Side-chain replacements in a minibinder for a Streptomyces lipocalin-like protein

The binder covered a stretch of β-strands and their adjoining loops on a lipocalin-like domain-containing protein from Streptomyces. Nonpolar side chains lay along the strands, and the loops mixed polar residues with proline, leucine and tryptophan. The 92-residue starting design met this surface with its first two helices and nearby loops.

Target sequence: MDKASQPTADPLLLAGTWKLLSLTSTEKGETTHPLGEDAHGQIMYTMDGCLSAQIGGSGGYIGYAGRYEFHNDVVVHHTIVGSTPQWENAALSRTVEFRDGLLILRAEPSNGLPAVTVVWKRLGR

Starting binder sequence: EEEEEEEDDEDDAYLEEELRKMIRFFIFQRNFFFGDDDDDEEDKESFSDSFLKKLKRFAKNKRAQRLLRRLAREFLKDYGGFFPFFLRKLEQ

A model of the two together, with the target as the first chain:
Amino acid sequence: MDKASQPTADPLLLAGTWKLLSLTSTEKGETTHPLGEDAHGQIMYTMDGCLSAQIGGSGGYIGYAGRYEFHNDVVVHHTIVGSTPQWENAALSRTVEFRDGLLILRAEPSNGLPAVTVVWKRLGR
Amino acid sequence: EEEEEEEDDEDDAYLEEELRKMIRFFIFQRNFFFGDDDDDEEDKESFSDSFLKKLKRFAKNKRAQRLLRRLAREFLKDYGGFFPFFLRKLEQ
């Protein structure tokens, strides 16, 4: 059954190692780089539901690891450990788009807060 | 010596730039790790308290703290719905 809303093999599309291409924030039509234009990093998703993300640059560093669930073009990162104690045991929702071999994760804005877009390139499965 | 006054002015410009980076990084982390979900209010408050401690340690003197308060008001204009929570904590 071809159903666009069913999460059949979708978690397997995330599995692998991904290299950061960019992390940007958008507000009032202006794009900024909260961690710097030199931002670099890696995210790994395993087939058995684990993830690890590390992103750093001249503007700062964030990192976390835990488990993930991927349903209906939304990935939820369930953190176990993080670079800031307040991010441990959190549930971080991101919209997911796959485009031309890129993984695009977005933290959508609410109440006028800036949107955050993170673009990843696959390094391996 | 007169170098100290110049160094104070250079230190203020450097301090302002570093404080702006710290505040933008705080806003980014708040937005990136929290949504607008009401059930994480304790974590939002704890994060703001931790960040305030870092700012106060970085801004060690009264001149630096006046600069911090000016920057906080400036960011309130840009992020009004988010920033009043943080500003209220800063004034405590």
């Amino acid at each position: 059954m071809d159903k666009a809303s069913q999460p059949t093999a979708d978690p397997l599309l995330l599995a692998g190692t991904w290299k950061l291409l960019s992390l940007t924030s958008t507000e009032k039509g202006e794009t900024t780089h909260p961690l710097g234009e030199d931002a670099h990093g890696q995210i790994m998703y395993t087939m058995d539901g684990c993830l690890s993300a590390q992103i750093g640059g001249s503007g700062g560093y964030i990192g976390y690891a835990g488990r993930y669930e991927f349903h209906n073009d939304v990935v939820v990162h369930h953190t176990i450990v993080g670079s800031t104690p307040q991010w441990e045991n959190a549930a971080l929702s991101r919209t997911v788009e796959f485009r031309d071999g890129l993984l695009i994760l977005r933290a959508e804005p609410s109440n006028g807060l800036p949107a955050v877009t993170v673009v990843w390139k696959r390094l391996g499965r | 010596e007169e170098e100290e006054e110049e160094e104070d002015d250079e230190d203020d410009a450097y301090l302002e730039e570093e404080l702006r980076k710290m505040i933008r990084f705080f806003i980014f982390q708040r937005n990136f790790f929290f949504g607008d979900d009401d059930d994480d209010e304790e974590d939002k408050e704890s994060f703001s308290d931790s960040f305030l401690k870092k700012l106060k340690r970085f801004a060690k003197n009264k001149r630096a703290q006046r600069l911090l308060r000016r920057l906080a008001r400036e960011f309130l204009k840009d992020y009004g719905g988010f920033f009043p929570f943080f500003l209220r904590k800063l004034e405590q």

All structures and outcomes were computed, and none was measured. Each mutant was made from, and compared with, the incumbent, the best design up to that point. Replacements always refer to the binder.

(1) Phenylalanine 25 was changed to serine and phenylalanine 47 to tryptophan. Phe25, in the first helix, had rested against target Leu35, Gly60, Tyr61 and Ile62, and Phe47, in the second, against target Thr84, Gln86 and Trp87. Predicted binding was reduced, and the mutant could not be placed reliably. Serine probably left a nonpolar patch uncovered, although the bulkier tryptophan may also have contributed.

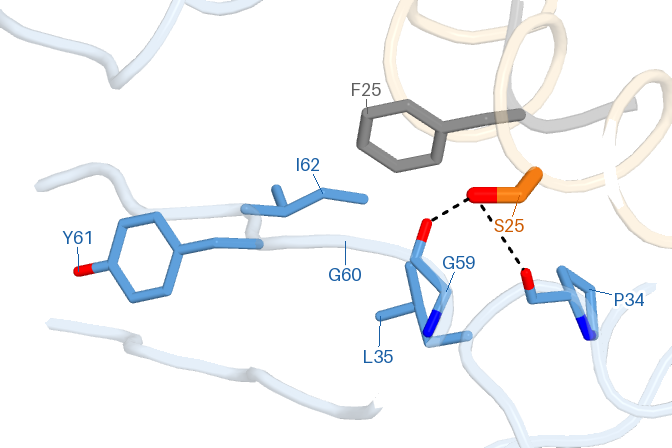
Phenylalanine 25 to serine beside target Leu35, Gly60, Tyr61 and Ile62, with the old side chain gray, the new one orange and target residues blue. Throughout, dashed lines are the polar contacts of just the one model drawn; the text follows the consensus of the predictions, so the two can differ.

(2) This mutant combined arginine 24 to tyrosine with aspartate 43 to leucine. The original residues had only grazed target Glu27 and Gln86, respectively. It ranked far worse and had no dependable binding position. Such faint contacts did not explain so large an effect.

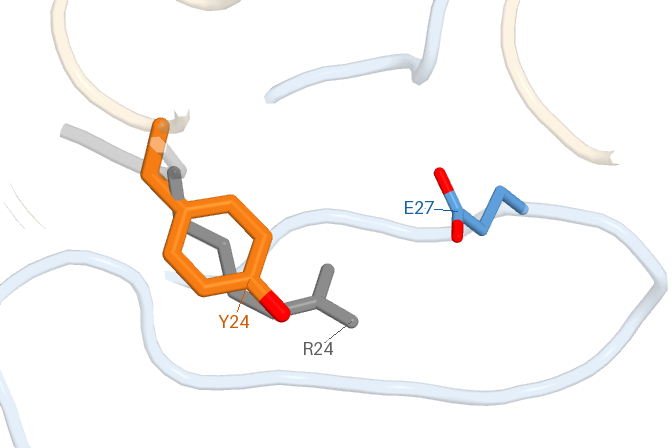
Arginine 24 to tyrosine near target Glu27, with the mutant overlaid on the incumbent's pose.

(3) The replacements were glutamine 29 to methionine, arginine 30 to tryptophan and tyrosine 79 to glutamate. Gln29 had touched target Ile62 and Trp87 and hydrogen-bonded to Thr84, while Arg30 had no regular partner. Tyr79, in a loop, had touched target Pro114 and hydrogen-bonded to Glu27. The combination was computed to be unfavorable, and its placement was uncertain. Methionine could not be expected to keep the hydrogen bond, and glutamate may have been repelled by target Glu27.

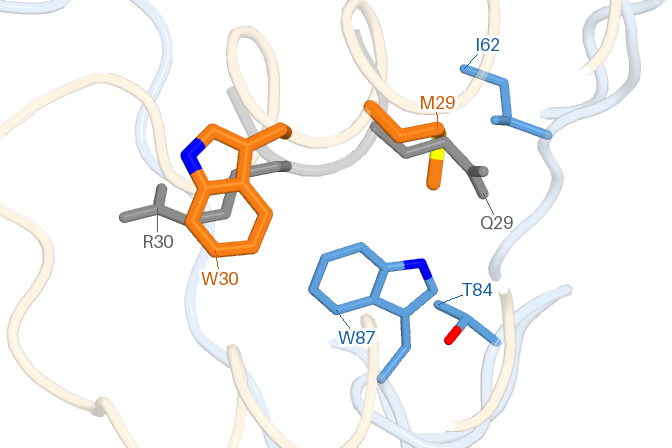
Glutamine 29 to methionine and arginine 30 to tryptophan, with target Ile62, Thr84 and Trp87.

(4) Phenylalanine 28 was changed to tyrosine and phenylalanine 34 to alanine. Phe28 had sat among target Leu23, Pro34, Leu35, Ile62 and Val116, and the loop residue Phe34 against target Trp87. The modelled interface deteriorated sharply, leaving no trustworthy arrangement. Burying a hydroxyl among nonpolar groups and removing a ring from the loop were both plausible causes.

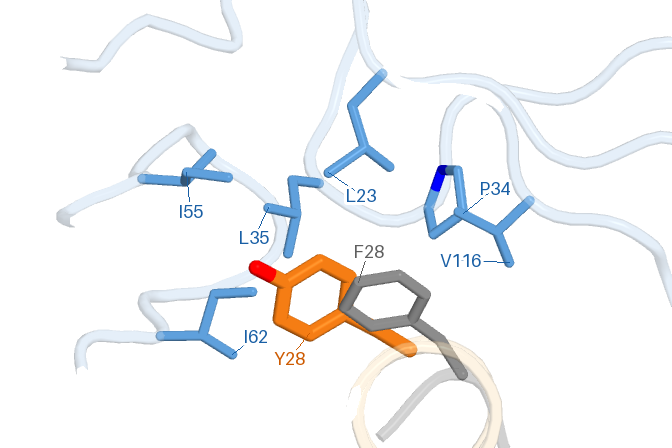
Phenylalanine 28 to tyrosine, overlaid on the incumbent's pose among target Leu23, Pro34, Leu35, Ile62 and Val116.

(5) Arginine 30, a first-helix residue with no persistent target contact, was changed to aspartate. This was predicted to impair binding severely, and no reliable complex emerged. Lost contacts could not account for it. Aspartate favors helices less than arginine does and added negative charge to an already acidic binder, so the effect may have been indirect.

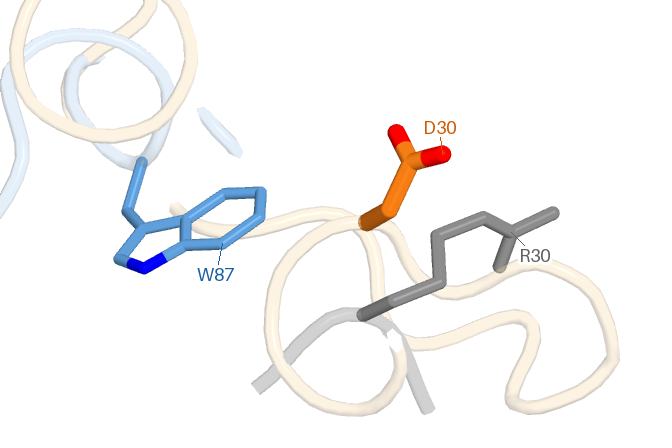
Arginine 30 to aspartate near target Trp87, overlaid on the incumbent's pose.

(6) Arginine 30 to serine was combined with serine 46 to valine and phenylalanine 47 to tyrosine. Arg30 had lacked a steady partner, Ser46 had hydrogen-bonded to target Gln86, and Phe47 had touched target Thr84, Gln86 and Trp87. The mutant ranked worse, with its position on the target unresolved. Valine lacked the hydroxyl needed for the hydrogen bond, but its effect could not be separated from the others.

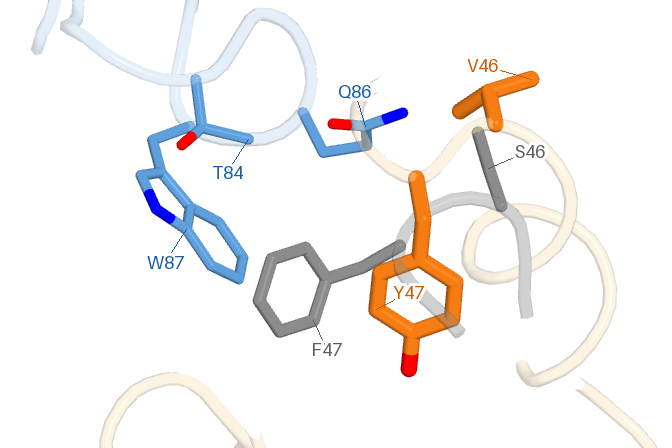
Serine 46 to valine and phenylalanine 47 to tyrosine, overlaid on the incumbent's pose beside target Thr84, Gln86 and Trp87.

(7) Aspartate 43 was changed to lysine and phenylalanine 82 to glutamine. Asp43 had brushed target Gln86, and the loop residue Phe82 had lain against target Leu113. Predicted binding was improved, and both replacements entered the incumbent. Lys43 lay along target Gln86, while Gln82 kept the Leu113 contact and hydrogen-bonded to target Asn111. Long side chains with polar tips appeared to suit these loops, although neither replacement was tested alone.

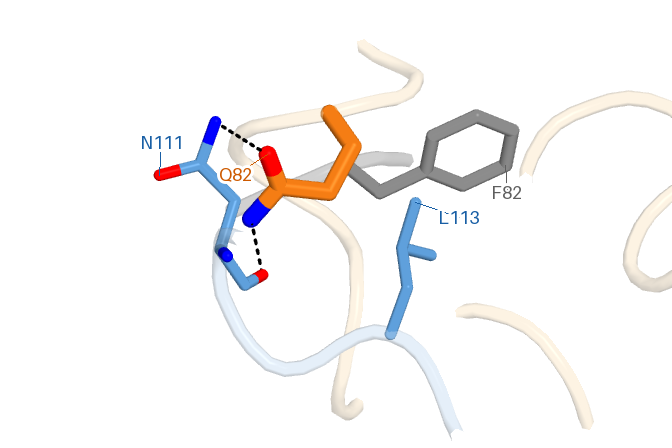
Phenylalanine 82 to glutamine, with target Asn111 and Leu113.

(8) Asparagine 31, in the first helix, was changed to alanine. It had touched target Leu113 and hydrogen-bonded to the backbone of Pro114. The replacement was computed to be favorable and was carried forward. Ala31 and binder Ile27 now met target Pro114. Binder Phe32 reached target Tyr64, and binder Phe34 moved from Trp87 to Pro109, while binder Phe33 lost Ile62. A small, helix-favoring residue probably let the helix settle against the proline, outweighing the lost hydrogen bond.

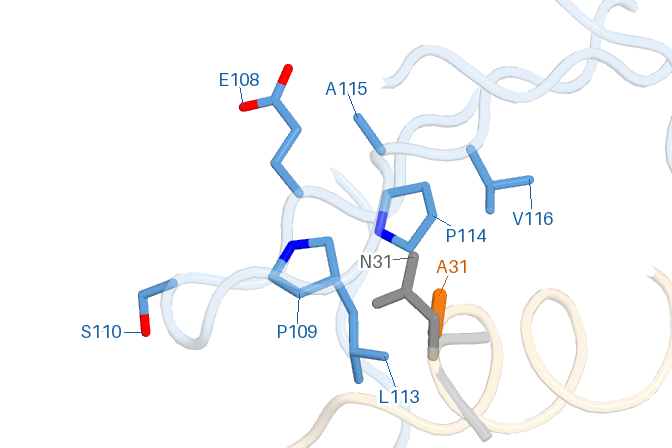
Asparagine 31 to alanine, with target Pro109, Leu113, Pro114 and Val116.

(9) Phenylalanine 32, at the end of the first helix, was changed to tryptophan. It had contacted target Ile62, Tyr64, Arg94 and Val116, with a hydrogen bond from its backbone to Arg94. Predicted binding was essentially unchanged, and the incumbent stood. Trp32 kept that bond and reached target Ala107 and Val118 but lost Tyr64. The site evidently accommodated either ring.

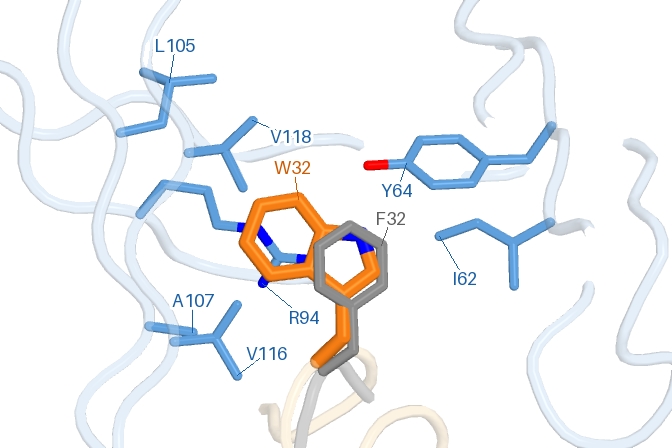
Phenylalanine 32 to tryptophan among target Ile62, Tyr64, Arg94, Ala107, Val116 and Val118.

(10) Glutamate 7 was changed to glycine and lysine 21 to glutamine. Neither had engaged the target consistently. The mutant ranked about level with the incumbent and was set aside. Gly7 made no lasting contact, whereas Gln21 touched target Gly59 and hydrogen-bonded to the backbone of Pro34. A bond at the edge of the interface may have offered little over one to water.

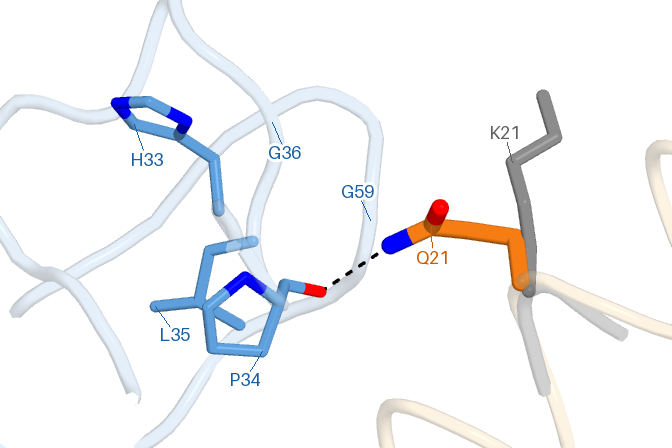
Lysine 21 to glutamine, with target Pro34 and Gly59.

(11) Phenylalanine 32 to tryptophan was paired with aspartate 36 to glutamate. Phe32 had touched target Ile62, Tyr64, Arg94 and Val116, and Asp36 had skimmed target Ala91. The pair was computed to be neutral and was not kept. Trp32 repeated its contacts from mutant 9, and Glu36 remained marginal, so lengthening the acid apparently added nothing.

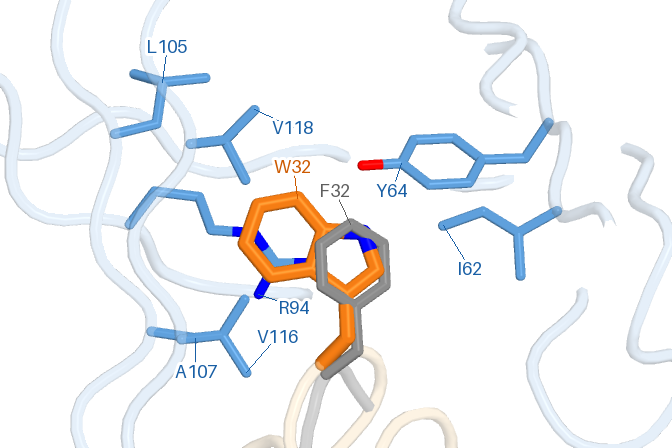
Phenylalanine 32 to tryptophan, with target Ile62, Arg94, Ala107, Val116 and Val118.

(12) The replacements were glutamine 29 to glutamate, arginine 30 to leucine and phenylalanine 47 to tyrosine. In this incumbent, the original residues had touched target Ile62, Leu113 and Gln86, respectively. The modelled interface deteriorated. All the new side chains reached target Trp87, and Glu29 hydrogen-bonded to Thr84. However, binder Phe32 lost target Tyr64, and binder Phe34 lost Pro109 and Asn111. Those losses, or the partial burial of a charge, may have outweighed the gains.

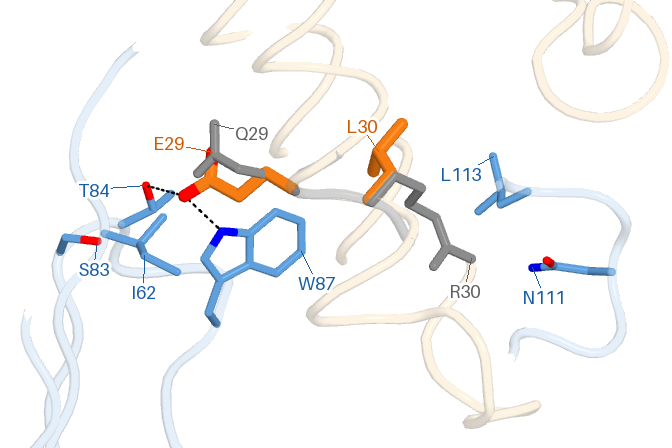
Glutamine 29 to glutamate and arginine 30 to leucine, with target Ile62, Thr84, Trp87 and Leu113.

(13) Phenylalanine 32 to tryptophan was combined with glycine 35 to proline and aspartate 38 to glycine. Phe32 had lain against target Ile62, Tyr64, Arg94 and Val116, while the loop residues Gly35 and Asp38 had grazed target Ala91 and Asn111, respectively. The mutant ranked better and became the incumbent.

Trp32 now contacted target Arg94, Leu105, Arg106, Ala107, Val116 and Val118. Pro35 met target Pro109, and its backbone hydrogen-bonded to Asn111 and the Ser110 backbone; Gly38 had no steady contact. Since tryptophan alone had been neutral, the gain probably required the loop replacements, perhaps because proline held the backbone in a suitable shape.

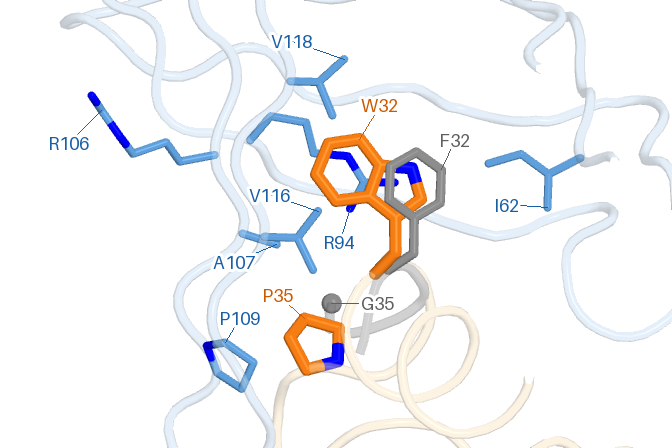
Phenylalanine 32 to tryptophan and glycine 35 to proline, with target Arg94, Ala107, Pro109, Val116 and Val118.

(14) Phenylalanine 25, which had covered target Leu35, Gly59, Gly60, Tyr61 and Ile62, was changed to glutamate. Predicted binding was greatly reduced. Glu25 only skirted this patch, and binder Trp32 lost target Leu105 and Arg106. In line with the serine in mutant 1, a polar side chain seemed a poor substitute for a flat ring over glycines and nonpolar groups.

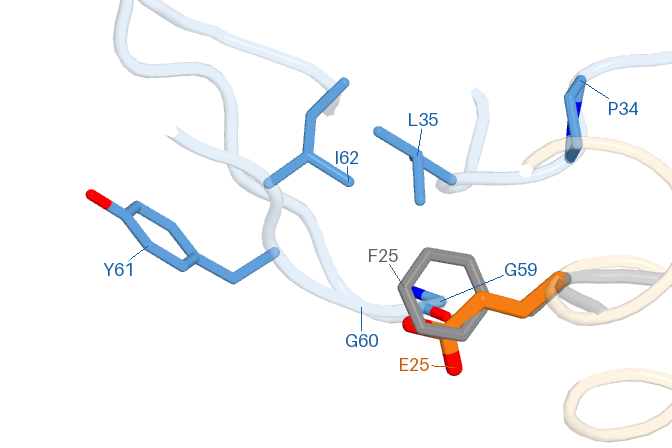
Phenylalanine 25 to glutamate, with target Leu35, Gly59, Gly60, Tyr61 and Ile62.

(15) Lysine 21 was changed to glutamine and leucine 90 to phenylalanine. Lys21 had lightly touched target Ser58 and Gly59, and Leu90, in the fourth helix, had no regular target contact. The pair was predicted to impair binding. Gln21 met target Gly59, which binder Phe25 lost, and binder Tyr79 lost Gly112. Phe90 did not engage the target and may have disturbed the binder's own fold. Gln21 had appeared harmless in mutant 10, though in an earlier incumbent.

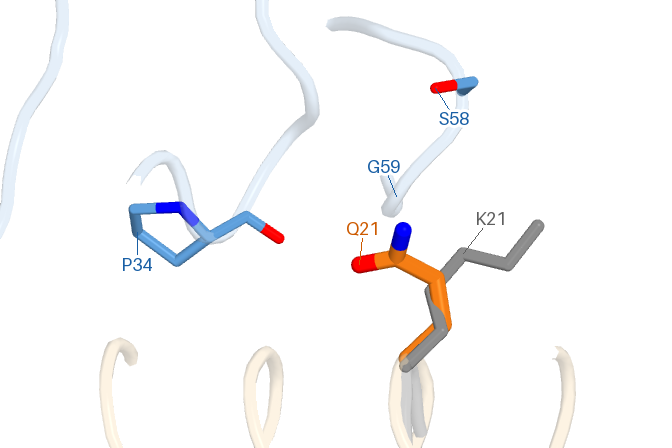
Lysine 21 to glutamine, with target Pro34, Ser58 and Gly59.

(16) Phenylalanine 47, which had contacted target Thr84, Gln86 and Trp87, was changed to leucine. The ranking hardly moved, and phenylalanine was retained. Leu47 kept target Gln86 and Trp87 but not Thr84, suggesting that a nonpolar side chain could serve here without being aromatic.

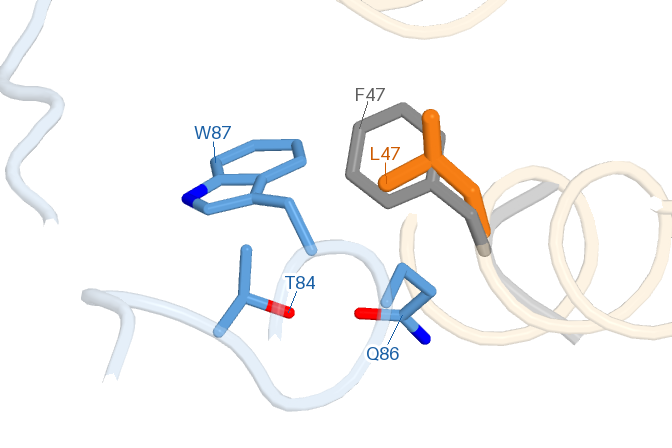
Phenylalanine 47 to leucine, with target Thr84, Gln86 and Trp87.

(17) The replacements were isoleucine 27 to valine, serine 46 to aspartate and tyrosine 79 to histidine. Ile27 had touched target Pro114, Ser46 had hydrogen-bonded to target Gln86, and Tyr79 had covered target Gly112, Leu113 and Pro114. Together they were computed to be unfavorable. Val27 and Asp46 preserved their contacts, but His79 left the loop for a hydrogen bond to target Glu27. Binder Ala31 lost target Pro114, and binder Phe34 and Pro35 lost their bonds to Asn111. Weaker support for this target loop was a likely cause.

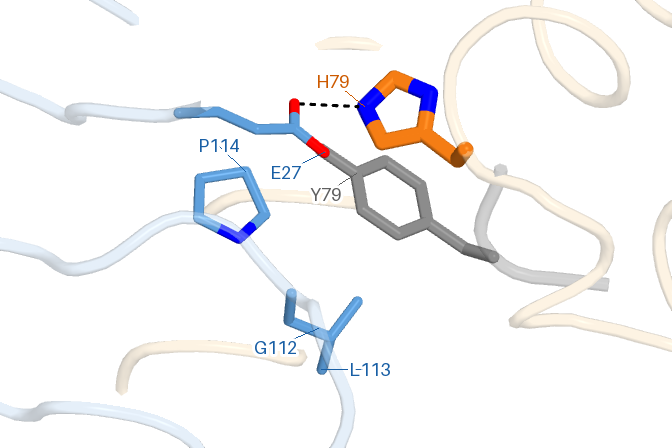
Tyrosine 79 to histidine, with target Glu27, Gly112, Leu113 and Pro114.

(18) Tyrosine 79, lying against target Gly112, Leu113 and Pro114, was changed to serine. The mutant ranked worse. Ser79 made only glancing contact with target Glu27 and Lys28, and the same Pro114 and Asn111 contacts disappeared as in mutant 17. This single replacement suggested that the tyrosine ring helped hold the target loop against the rest of the binder.

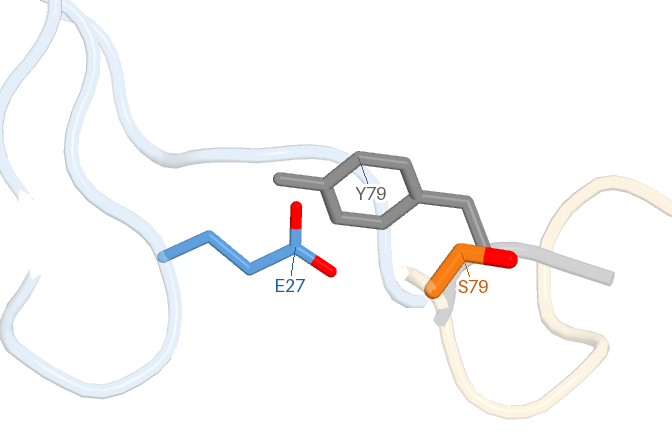
Tyrosine 79 to serine near target Glu27, with the incumbent overlaid on the mutant's pose.

(19) The replacements were phenylalanine 33 to isoleucine, phenylalanine 34 to tyrosine and lysine 43 to leucine. Phe33 had sat among target Ile62, Tyr64, Trp87 and Leu92. Phe34 and Lys43 had both touched target Gln86 and had hydrogen-bonded to Asn111 and the Glu88 backbone, respectively. The modelled interface deteriorated markedly. Ile33 kept only target Trp87, Tyr34 merely brushed Leu92, and Leu43 retained Gln86 without the hydrogen bond. Binder Pro35 also lost its hold on target Pro109, Ser110 and Asn111. An underfilled pocket and a displaced loop probably contributed, but no single replacement could be blamed.

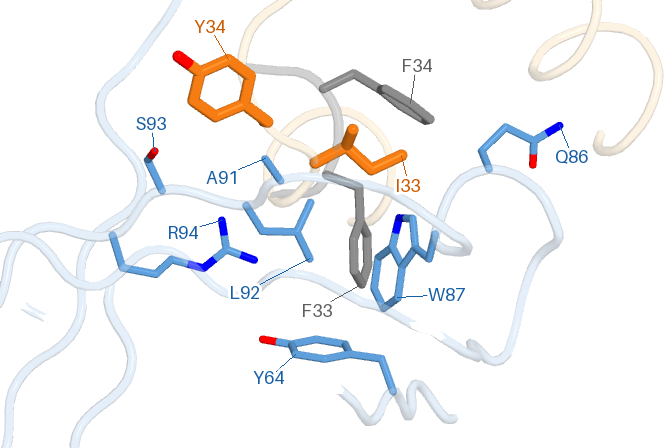
Phenylalanine 33 to isoleucine and phenylalanine 34 to tyrosine, with target Tyr64, Gln86, Trp87 and Leu92.

Mutant 13 was the best design overall. It ranked far better than the start, and its interface was predicted with confidence. Its new residues were Ala31, Trp32, Pro35, Gly38, Lys43 and Gln82.

Final binder sequence: EEEEEEEDDEDDAYLEEELRKMIRFFIFQRAWFFPDDGDDEEKKESFSDSFLKKLKRFAKNKRAQRLLRRLAREFLKDYGGQFPFFLRKLEQ

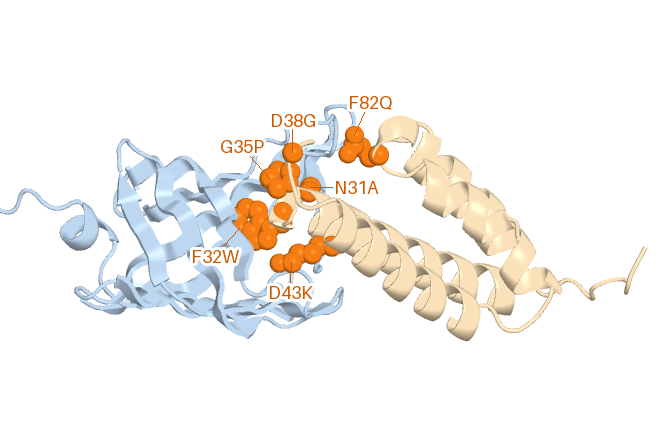
The final complex, with the target pale blue, the binder pale orange and side chains that differ from the start as orange spheres.

The predictions favored a nonpolar face on the binder's first helix. Phe25 covered the target patch from Gly59 to Ile62, Phe28 sat between target Leu35 and Val116, a phenylalanine or tryptophan at 32 lay by target Arg94, and Phe33 met target Tyr64 and Trp87. The case for Phe28 and Phe33 rested on their contacts and on combined mutants.

At the target loop from Pro109 to Pro114, the predictions favored a small residue at binder position 31 and tyrosine at 79, with Pro35 and Gln82 supplying hydrogen bonds in successful combinations. Near target Gln86, they accepted phenylalanine or leucine at binder position 47, beside polar Lys43 and Ser46. They argued against a polar residue at 25, aspartate at 30, a smaller side chain at 79, and new contacts gained at the expense of that target loop.